Antibody variants against a helical patch on a STAS domain protein

The site we worked on poses an awkward chemical problem. Its core is a helix on which arginines and glutamates sit close to a histidine, a leucine and a tryptophan, with an aspartate and a short loop just beyond. A binder has to answer charges of both signs and also cover greasy, aromatic surface, all within a small footprint. The target was a STAS domain-containing protein from Kitasatospora, and the binder was an antibody Fv. All the structures and all the outcomes here were computed, by a model that judges predicted interfaces; none was measured.

Target sequence: MSTAHVTYGQRHGWTTVHLNGDLDTRAVSAVRERLLHLIWDGCRHLVVDLERLESCDPSGFAVLAAARRHMAARDGDLRLVLPPHRSAVRQGLTALGITKVFQVYESTAAAVVSHPHPSPTSRIAYQRGAAESTTPGAIPTQRR

Starting design, heavy chain then light chain: VH: EVQLQQSGPELVKPGASVKMSCKASGYTFTGHNMHWVKQKPGQGLEWIGYITISDGDTKYNEKFKGKATLTSDKSSSTAYMELSSLTSEDSAVYYCARGFLMEYWGQGTLVTVSA VL: DIVMTQSPATLSVTPGDRVSLSCRASQSVFSSLHWYRQKSHESPRLLIKYANELASGIPSRFSGSGSGSDFTLSINSVEPEDVGVYYCQNTGGLRITFGSGTKLEIK

Co-folded model of the target and the binder:
Amino acid sequence: MSTAHVTYGQRHGWTTVHLNGDLDTRAVSAVRERLLHLIWDGCRHLVVDLERLESCDPSGFAVLAAARRHMAARDGDLRLVLPPHRSAVRQGLTALGITKVFQVYESTAAAVVSHPHPSPTSRIAYQRGAAESTTPGAIPTQRR
Amino acid sequence: EVQLQQSGPELVKPGASVKMSCKASGYTFTGHNMHWVKQKPGQGLEWIGYITISDGDTKYNEKFKGKATLTSDKSSSTAYMELSSLTSEDSAVYYCARGFLMEYWGQGTLVTVSA
Amino acid sequence: DIVMTQSPATLSVTPGDRVSLSCRASQSVFSSLHWYRQKSHESPRLLIKYANELASGIPSRFSGSGSGSDFTLSINSVEPEDVGVYYCQNTGGLRITFGSGTKLEIK
């Protein structure tokens, strides 16, 4: 049993959050608090890395989706790194619709250098005519 | 190196207002909230509120609504707090601190309200 | 409104003692509880974040435990430089509340 926990990093001006272990009803309150603290602390460029996530149920998915909504409300950019190919957790997240909701990447390295892409399901009402290509700023450049 | 340099001590009369500053360096100013904390002499810490530098949004402890006003100036990397309608209860040291975890604090600004 | 109650108010110890400081929240804050030490005439310094995580540069004699509403800061062998006032801080629910403080003194 490996209750999900959070570790932090910074890379190329992005705050990186690594979720390790099982993201289920036992862990969701703690993970929600940590993600909300980052967002309300002014983080506007956030990578949530699921590479070492071992499981995630619908309550865990809901925490991630809520974090995305909070970032979007503040014109922030939340990017998600998927678990490894062929992992059961990746298959489960895909079935829950993670690739339809989030901008997803295969690695943190890819996530911090890529241009933002509009999500069809989260920004339809606010989409501008042409997407603007931007490199994220260095908002969270220091570890606390 | 992250530094928060606060303005110097203030001696003010009851009923007046005072505006103090907190100049930030060593990090991206717009990337973090700035919090303010009050400490009366010999007493504990009281959270006043914060400002989100990137968009100017503020949140206040209910006790300080109408008393404290938080602003910032991105071009000078400076956060401000103004205290209005001063009374002897406002005599305290006021700290700025970066972020919810307050890992970095200013040195404090002493405000003395003298009747 | 979450009230943070710290006890004892004052603790007088001999160097080398193991001490424990208590912080109780009026409702669950999960693990959103942090500890600070303030030395005389200084700004507070973060010691423990999220109940049990040691902050950067803090000696390993400090540790934290607890979750929900009952939290403890422990110093396994008090040093003279540990004199000061210790505050717990709640950040749960996007509200920030400090405890009343525990003053640590050397006998």

The prefixes H: and L: mark the binder's two chains, and residues without a prefix belong to the target. Numbers run sequentially along each chain, not by an antibody scheme. The helical part of the site ran from S29 to D41, with R44 in the loop after it and R74 on a neighbouring helix. Each variant was compared with the parent, meaning the best design so far.

1. The first variant carried two replacements in the starting design, H:Y27V in CDR-H1 and L:G93L in CDR-L3. Next to the parent, it was predicted to bind the target far worse. H:Y27 had made no lasting contact with the target, and L:G93 had only brushed E33. The model could not place the variant reliably, so there were no new contacts to read. Leucine's greasy bulk may have suited the space beside a charged glutamate poorly, but the two replacements were not separated. The parent stayed.

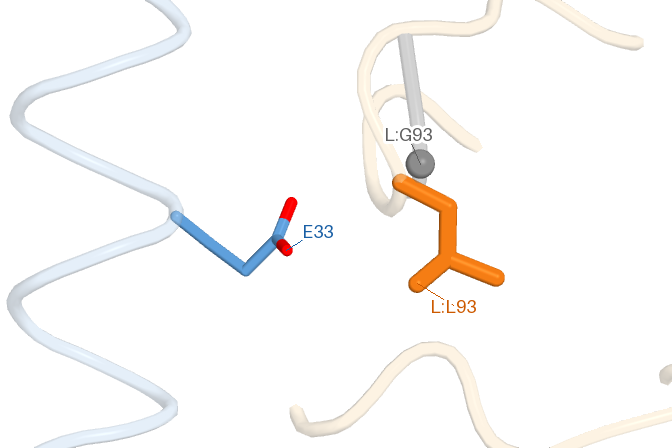
Close-up of L:G93L with target residue E33; the old side chain is gray, the new one orange and the target blue. These views use one predicted model apiece and draw its polar contacts as dashes; the text goes by what most predictions agree on, which may be fewer bonds.

2. Next came H:F100S, in CDR-H3. If tested, it would be expected to come out behind the parent. H:F100 had packed against H37 and W40. The serine still touched W40 and gained hydrogen bonds to D41 from both its backbone and its side chain. The pose shifted as well: H:Y50 picked up packing and a hydrogen bond on W40, while L:Y50 lost its packing on H37. The likely reason is that the new polar contacts did not make up for the lost aromatic surface. The parent was unchanged.

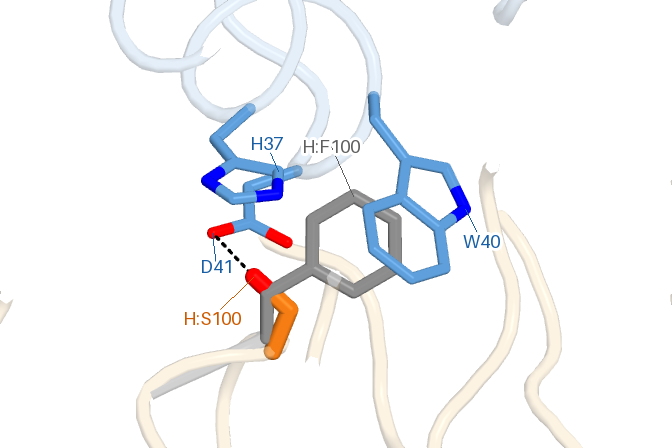
Close-up of H:F100S with target residues H37, W40 and D41.

3. The third variant was L:S32K, in CDR-L1. The replacement appeared strongly detrimental to predicted binding. L:S32 had made a hydrogen bond to E33. On charge alone a lysine facing a glutamate sounds attractive, yet the model found no dependable arrangement for it. Perhaps the much longer side chain did not fit where a serine had sat, though no contacts were available to confirm that. We kept the parent.

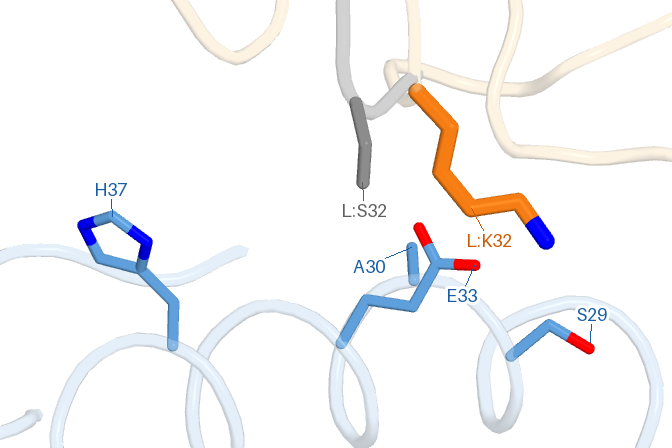
Close-up of L:S32K with target residues S29, A30, E33 and H37.

4. We then returned to CDR-H1 with H:Y27K. This variant probably binds less strongly than the parent, according to the prediction. The tyrosine had no steady partner on the target, and the lysine variant gave no trustworthy pose. The contacts therefore do not explain the result, and I would not press a reason on it. The starting design was still the parent.

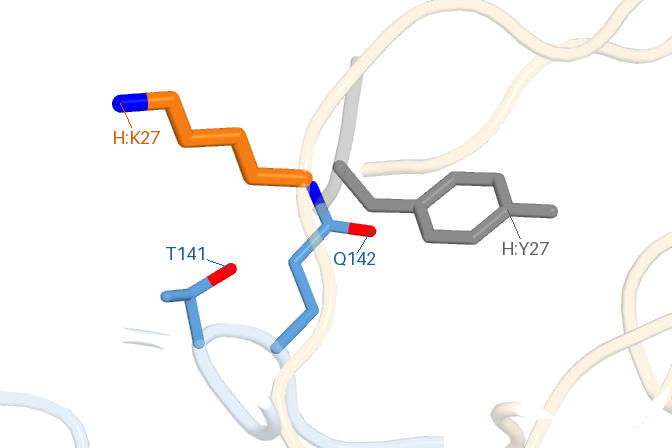
Close-up of H:Y27K, laid onto the earlier design's pose, with target residues T141 and Q142.

5. The next variant paired two neighbours in CDR-L3, L:T91Y + L:G92F. Its interface with the target was predicted to be far worse than the parent's. L:T91 had held H37 with two hydrogen bonds, one from its backbone and one from its side chain, while L:G92 had lain near E33 and H37 without really engaging them. With both replaced, the modelled interface was no longer well defined. Two large rings side by side may have been too bulky there, but the pair cannot say which one did the harm. The parent stood.

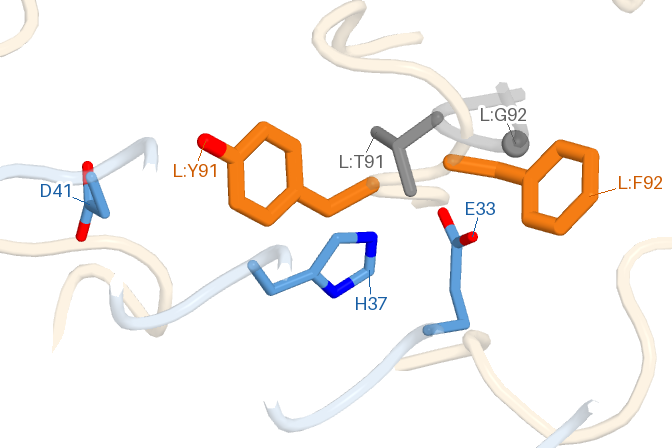
Close-up of L:T91Y + L:G92F with target residues E33, H37 and D41.

6. This variant joined one replacement from each chain, H:N33S in CDR-H1 and L:T91S in CDR-L3. For the binder carrying both, association with the target was predicted to be favored over the parent. H:N33 had used its side chain to reach the backbone of W40. H:S33 gave that up, kept its backbone pairing and packing with D41, and added a side-chain hydrogen bond to D41. L:S91 kept both of the threonine's hydrogen bonds to H37. The pose also shifted: H:H32 paired with D41 through its backbone, the side chain of H:T52 bonded to the backbone of W40, and H:D55 formed a salt bridge with R74. Smaller side chains may have allowed a closer fit, but the credit cannot be divided between them. Both replacements were carried forward in a new parent.

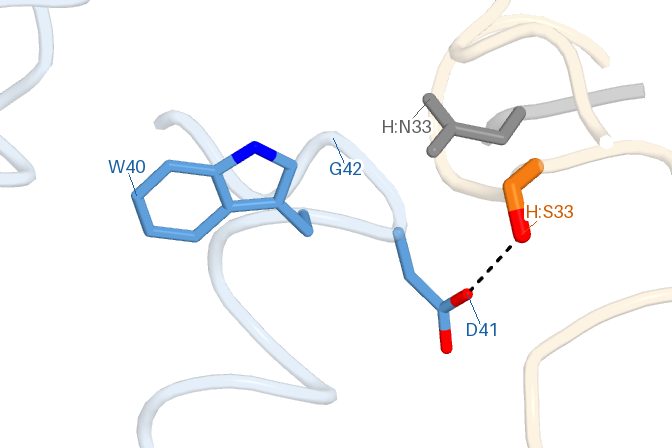
Close-up of H:N33S with target residues W40, D41 and G42.

7. On that parent we tried L:Y50L, in CDR-L2. Next to the parent, this variant was predicted to bind the target far worse. L:Y50 had packed on R34 and H37 and made a hydrogen bond to H37. Leucine is greasy but has neither ring nor hydroxyl, so it could not have replaced that bond, which is a plausible part of the loss. The model offered no reliable pose to check this against. The parent remained.

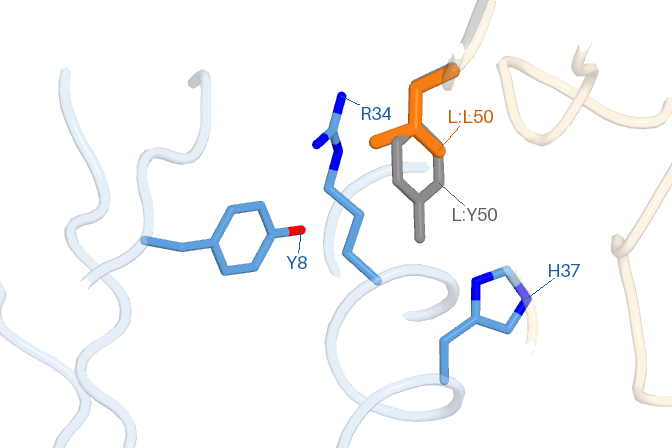
Close-up of L:Y50L, laid onto the earlier design's pose, with target residues Y8, R34 and H37.

8. L:S91K came next, in CDR-L3. Tested at the bench, it would be expected to fall behind the parent. The serine's two hydrogen bonds to H37 gave way to simple packing on the same histidine. Around it, L:Y50 let go of H37 and leaned on E33, L:H34 gained a hydrogen bond to E33, and the backbone of L:G93 lost one. A long, charged lysine probably displaced the neighbours that had held H37. We did not carry it forward.

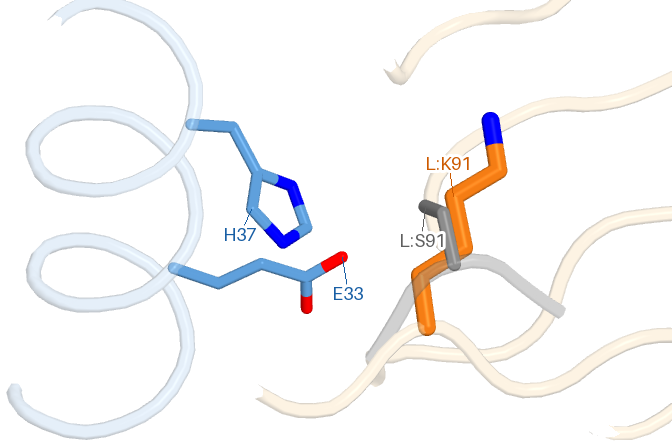
Close-up of L:S91K with target residues E33 and H37.

9. We went back to CDR-H3 with H:F100T. The replacement appeared detrimental to predicted binding. The threonine still packed on H37, kept the backbone hydrogen bond to D41 and added one from its side chain, but the packing on W40 was gone. The salt bridge between H:D55 and R74 was lost too. As with serine here, the likeliest reading is that a small polar side chain covered too little of the aromatic surface. The parent held.

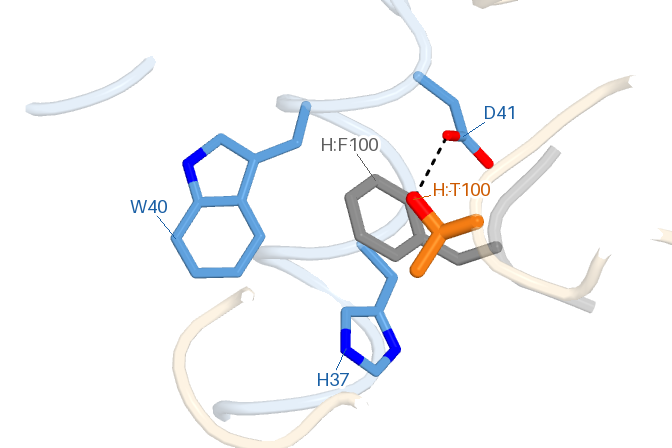
Close-up of H:F100T with target residues H37, W40 and D41.

10. The next replacement was L:S91P. The variant probably binds less strongly than the parent, in the model's judgment. Proline kept the backbone hydrogen bond to H37 and packed on that residue, but it has no hydroxyl, so the serine's side-chain bond disappeared. L:L94 also lost its packing on L36, while the backbone of H:S33 gained a hydrogen bond to D41. The missing hydroxyl is a reasonable suspect. The parent was retained.

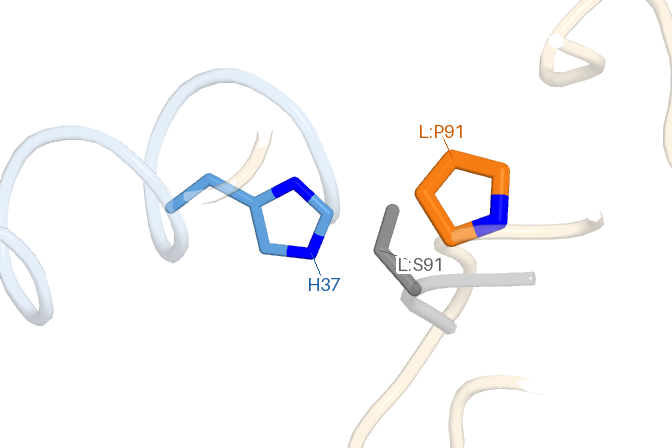
Close-up of L:S91P with target residue H37.

11. One position along, we tried L:G92Y. For this variant, the interface with the target was predicted to be better than the parent's. The glycine had done little more than graze E33. The tyrosine packed on E33 and made a hydrogen bond to R32. A side chain that is both aromatic and polar plausibly suited this charged stretch of helix, where glycine had nothing to offer. L:G92Y joined the two earlier replacements in the new parent.

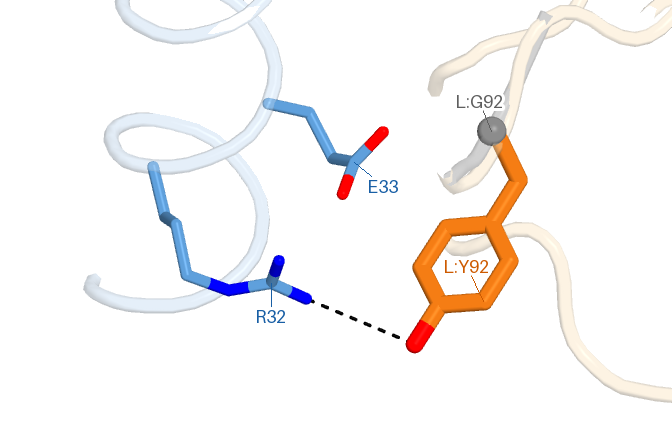
Close-up of L:G92Y with target residues R32 and E33.

12. H:S54E, in CDR-H2, followed. For the binder carrying it, association with the target was predicted to be about on par with the parent. H:S54 had made a hydrogen bond to R44; the glutamate packed against R44 instead. Opposite charges should attract, but no salt bridge appeared in the model, so the gain in charge may simply have offset the lost bond. With no clear advantage, the parent was kept.

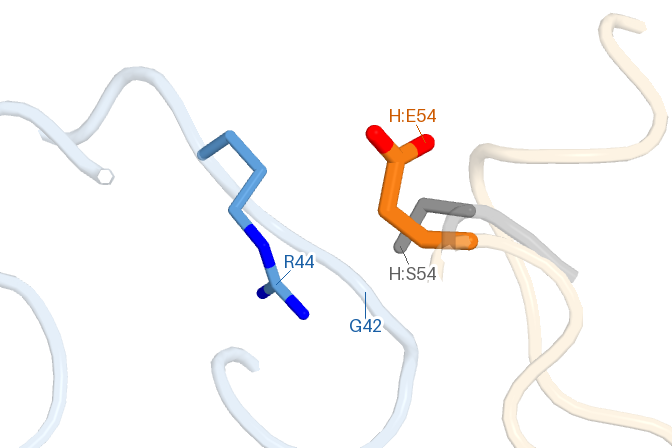
Close-up of H:S54E with target residues G42 and R44.

13. This variant combined H:T52N in CDR-H2 with L:E53D in CDR-L2. Next to the parent, it was predicted to bind the target worse. L:D53 preserved the salt bridge with R34. H:N52, however, lost the threonine's hydrogen bond to the backbone of W40 and merely skimmed W40 and R74. H:D55, which in this parent had bridged to R44, lost that link. The visible losses lay on the heavy chain, which hints at H:T52N, but the pair was never split. The parent stayed in place.

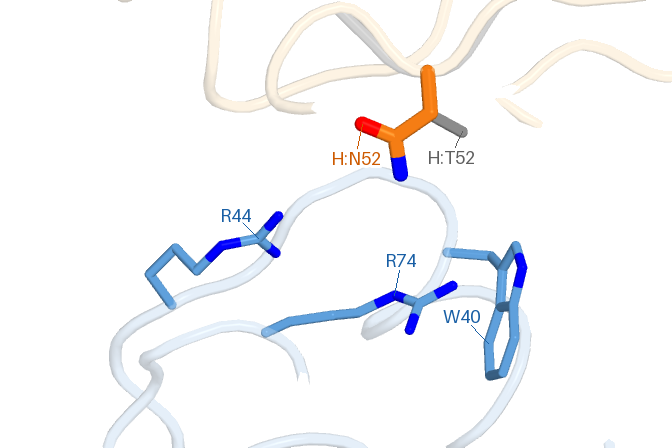
Close-up of H:T52N, with the old binder laid onto the new pose, and target residues W40, R44 and R74.

14. Then came L:L94W, in CDR-L3. If tested, it would be expected to come out behind the parent. The leucine had packed on L36, H37 and W40; the tryptophan touched only W40. Other contacts went as well: H:Y50 on W40, the backbone bond from H:F100 to D41, and the side-chain bond from L:S91 to H37. The larger ring system was probably too big to settle among these neighbours. It was not adopted.

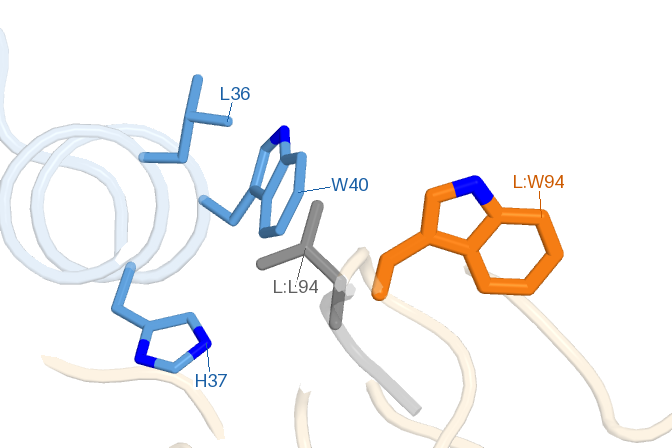
Close-up of L:L94W with target residues L36, H37 and W40.

The best design overall was therefore the parent from variant 11, carrying H:N33S, L:T91S and L:G92Y. It was predicted to bind far better than the starting design, with a confidently modelled interface.

Final design, heavy chain then light chain: VH: EVQLQQSGPELVKPGASVKMSCKASGYTFTGHSMHWVKQKPGQGLEWIGYITISDGDTKYNEKFKGKATLTSDKSSSTAYMELSSLTSEDSAVYYCARGFLMEYWGQGTLVTVSA VL: DIVMTQSPATLSVTPGDRVSLSCRASQSVFSSLHWYRQKSHESPRLLIKYANELASGIPSRFSGSGSGSDFTLSINSVEPEDVGVYYCQNSYGLRITFGSGTKLEIK

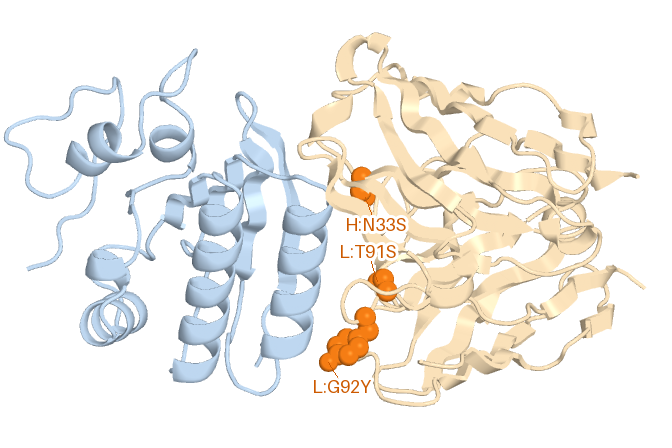
The whole final complex, with the target pale blue, the binder pale orange and the side chains that differ from the start shown as orange spheres.

So what does this target want from a binder, as far as the predictions go? Around H37 and W40, they favor an aromatic side chain at H:100, where serine and threonine both fell short, and tyrosine at L:50 rather than leucine. At L:94 they favor leucine over the bulkier tryptophan. At L:91 they favor a small side chain with a hydroxyl to hold H37; lysine and proline both lost that bond.

Along the charged face, tyrosine at L:92 was favored for reaching R32 and E33. Phenylalanine there was tried only alongside L:T91Y, so it remains open. Serine at L:32 was much preferred to lysine, despite the glutamate nearby. Near R44, H:54 tolerated either serine or glutamate.

Some lessons stay tentative. Serine at H:33 looked good, but only together with L:T91S. Threonine at H:52 and glutamate at L:53 are best kept, although only their joint replacement was tried. Tyrosine at H:27 was preferred to lysine for reasons the contacts do not show, and glycine at L:93 was tested only in a pair. Above all, the predictions advise against trading aromatic cover of H37 and W40 for small polar groups, and against trusting charge alone to make a long side chain fit.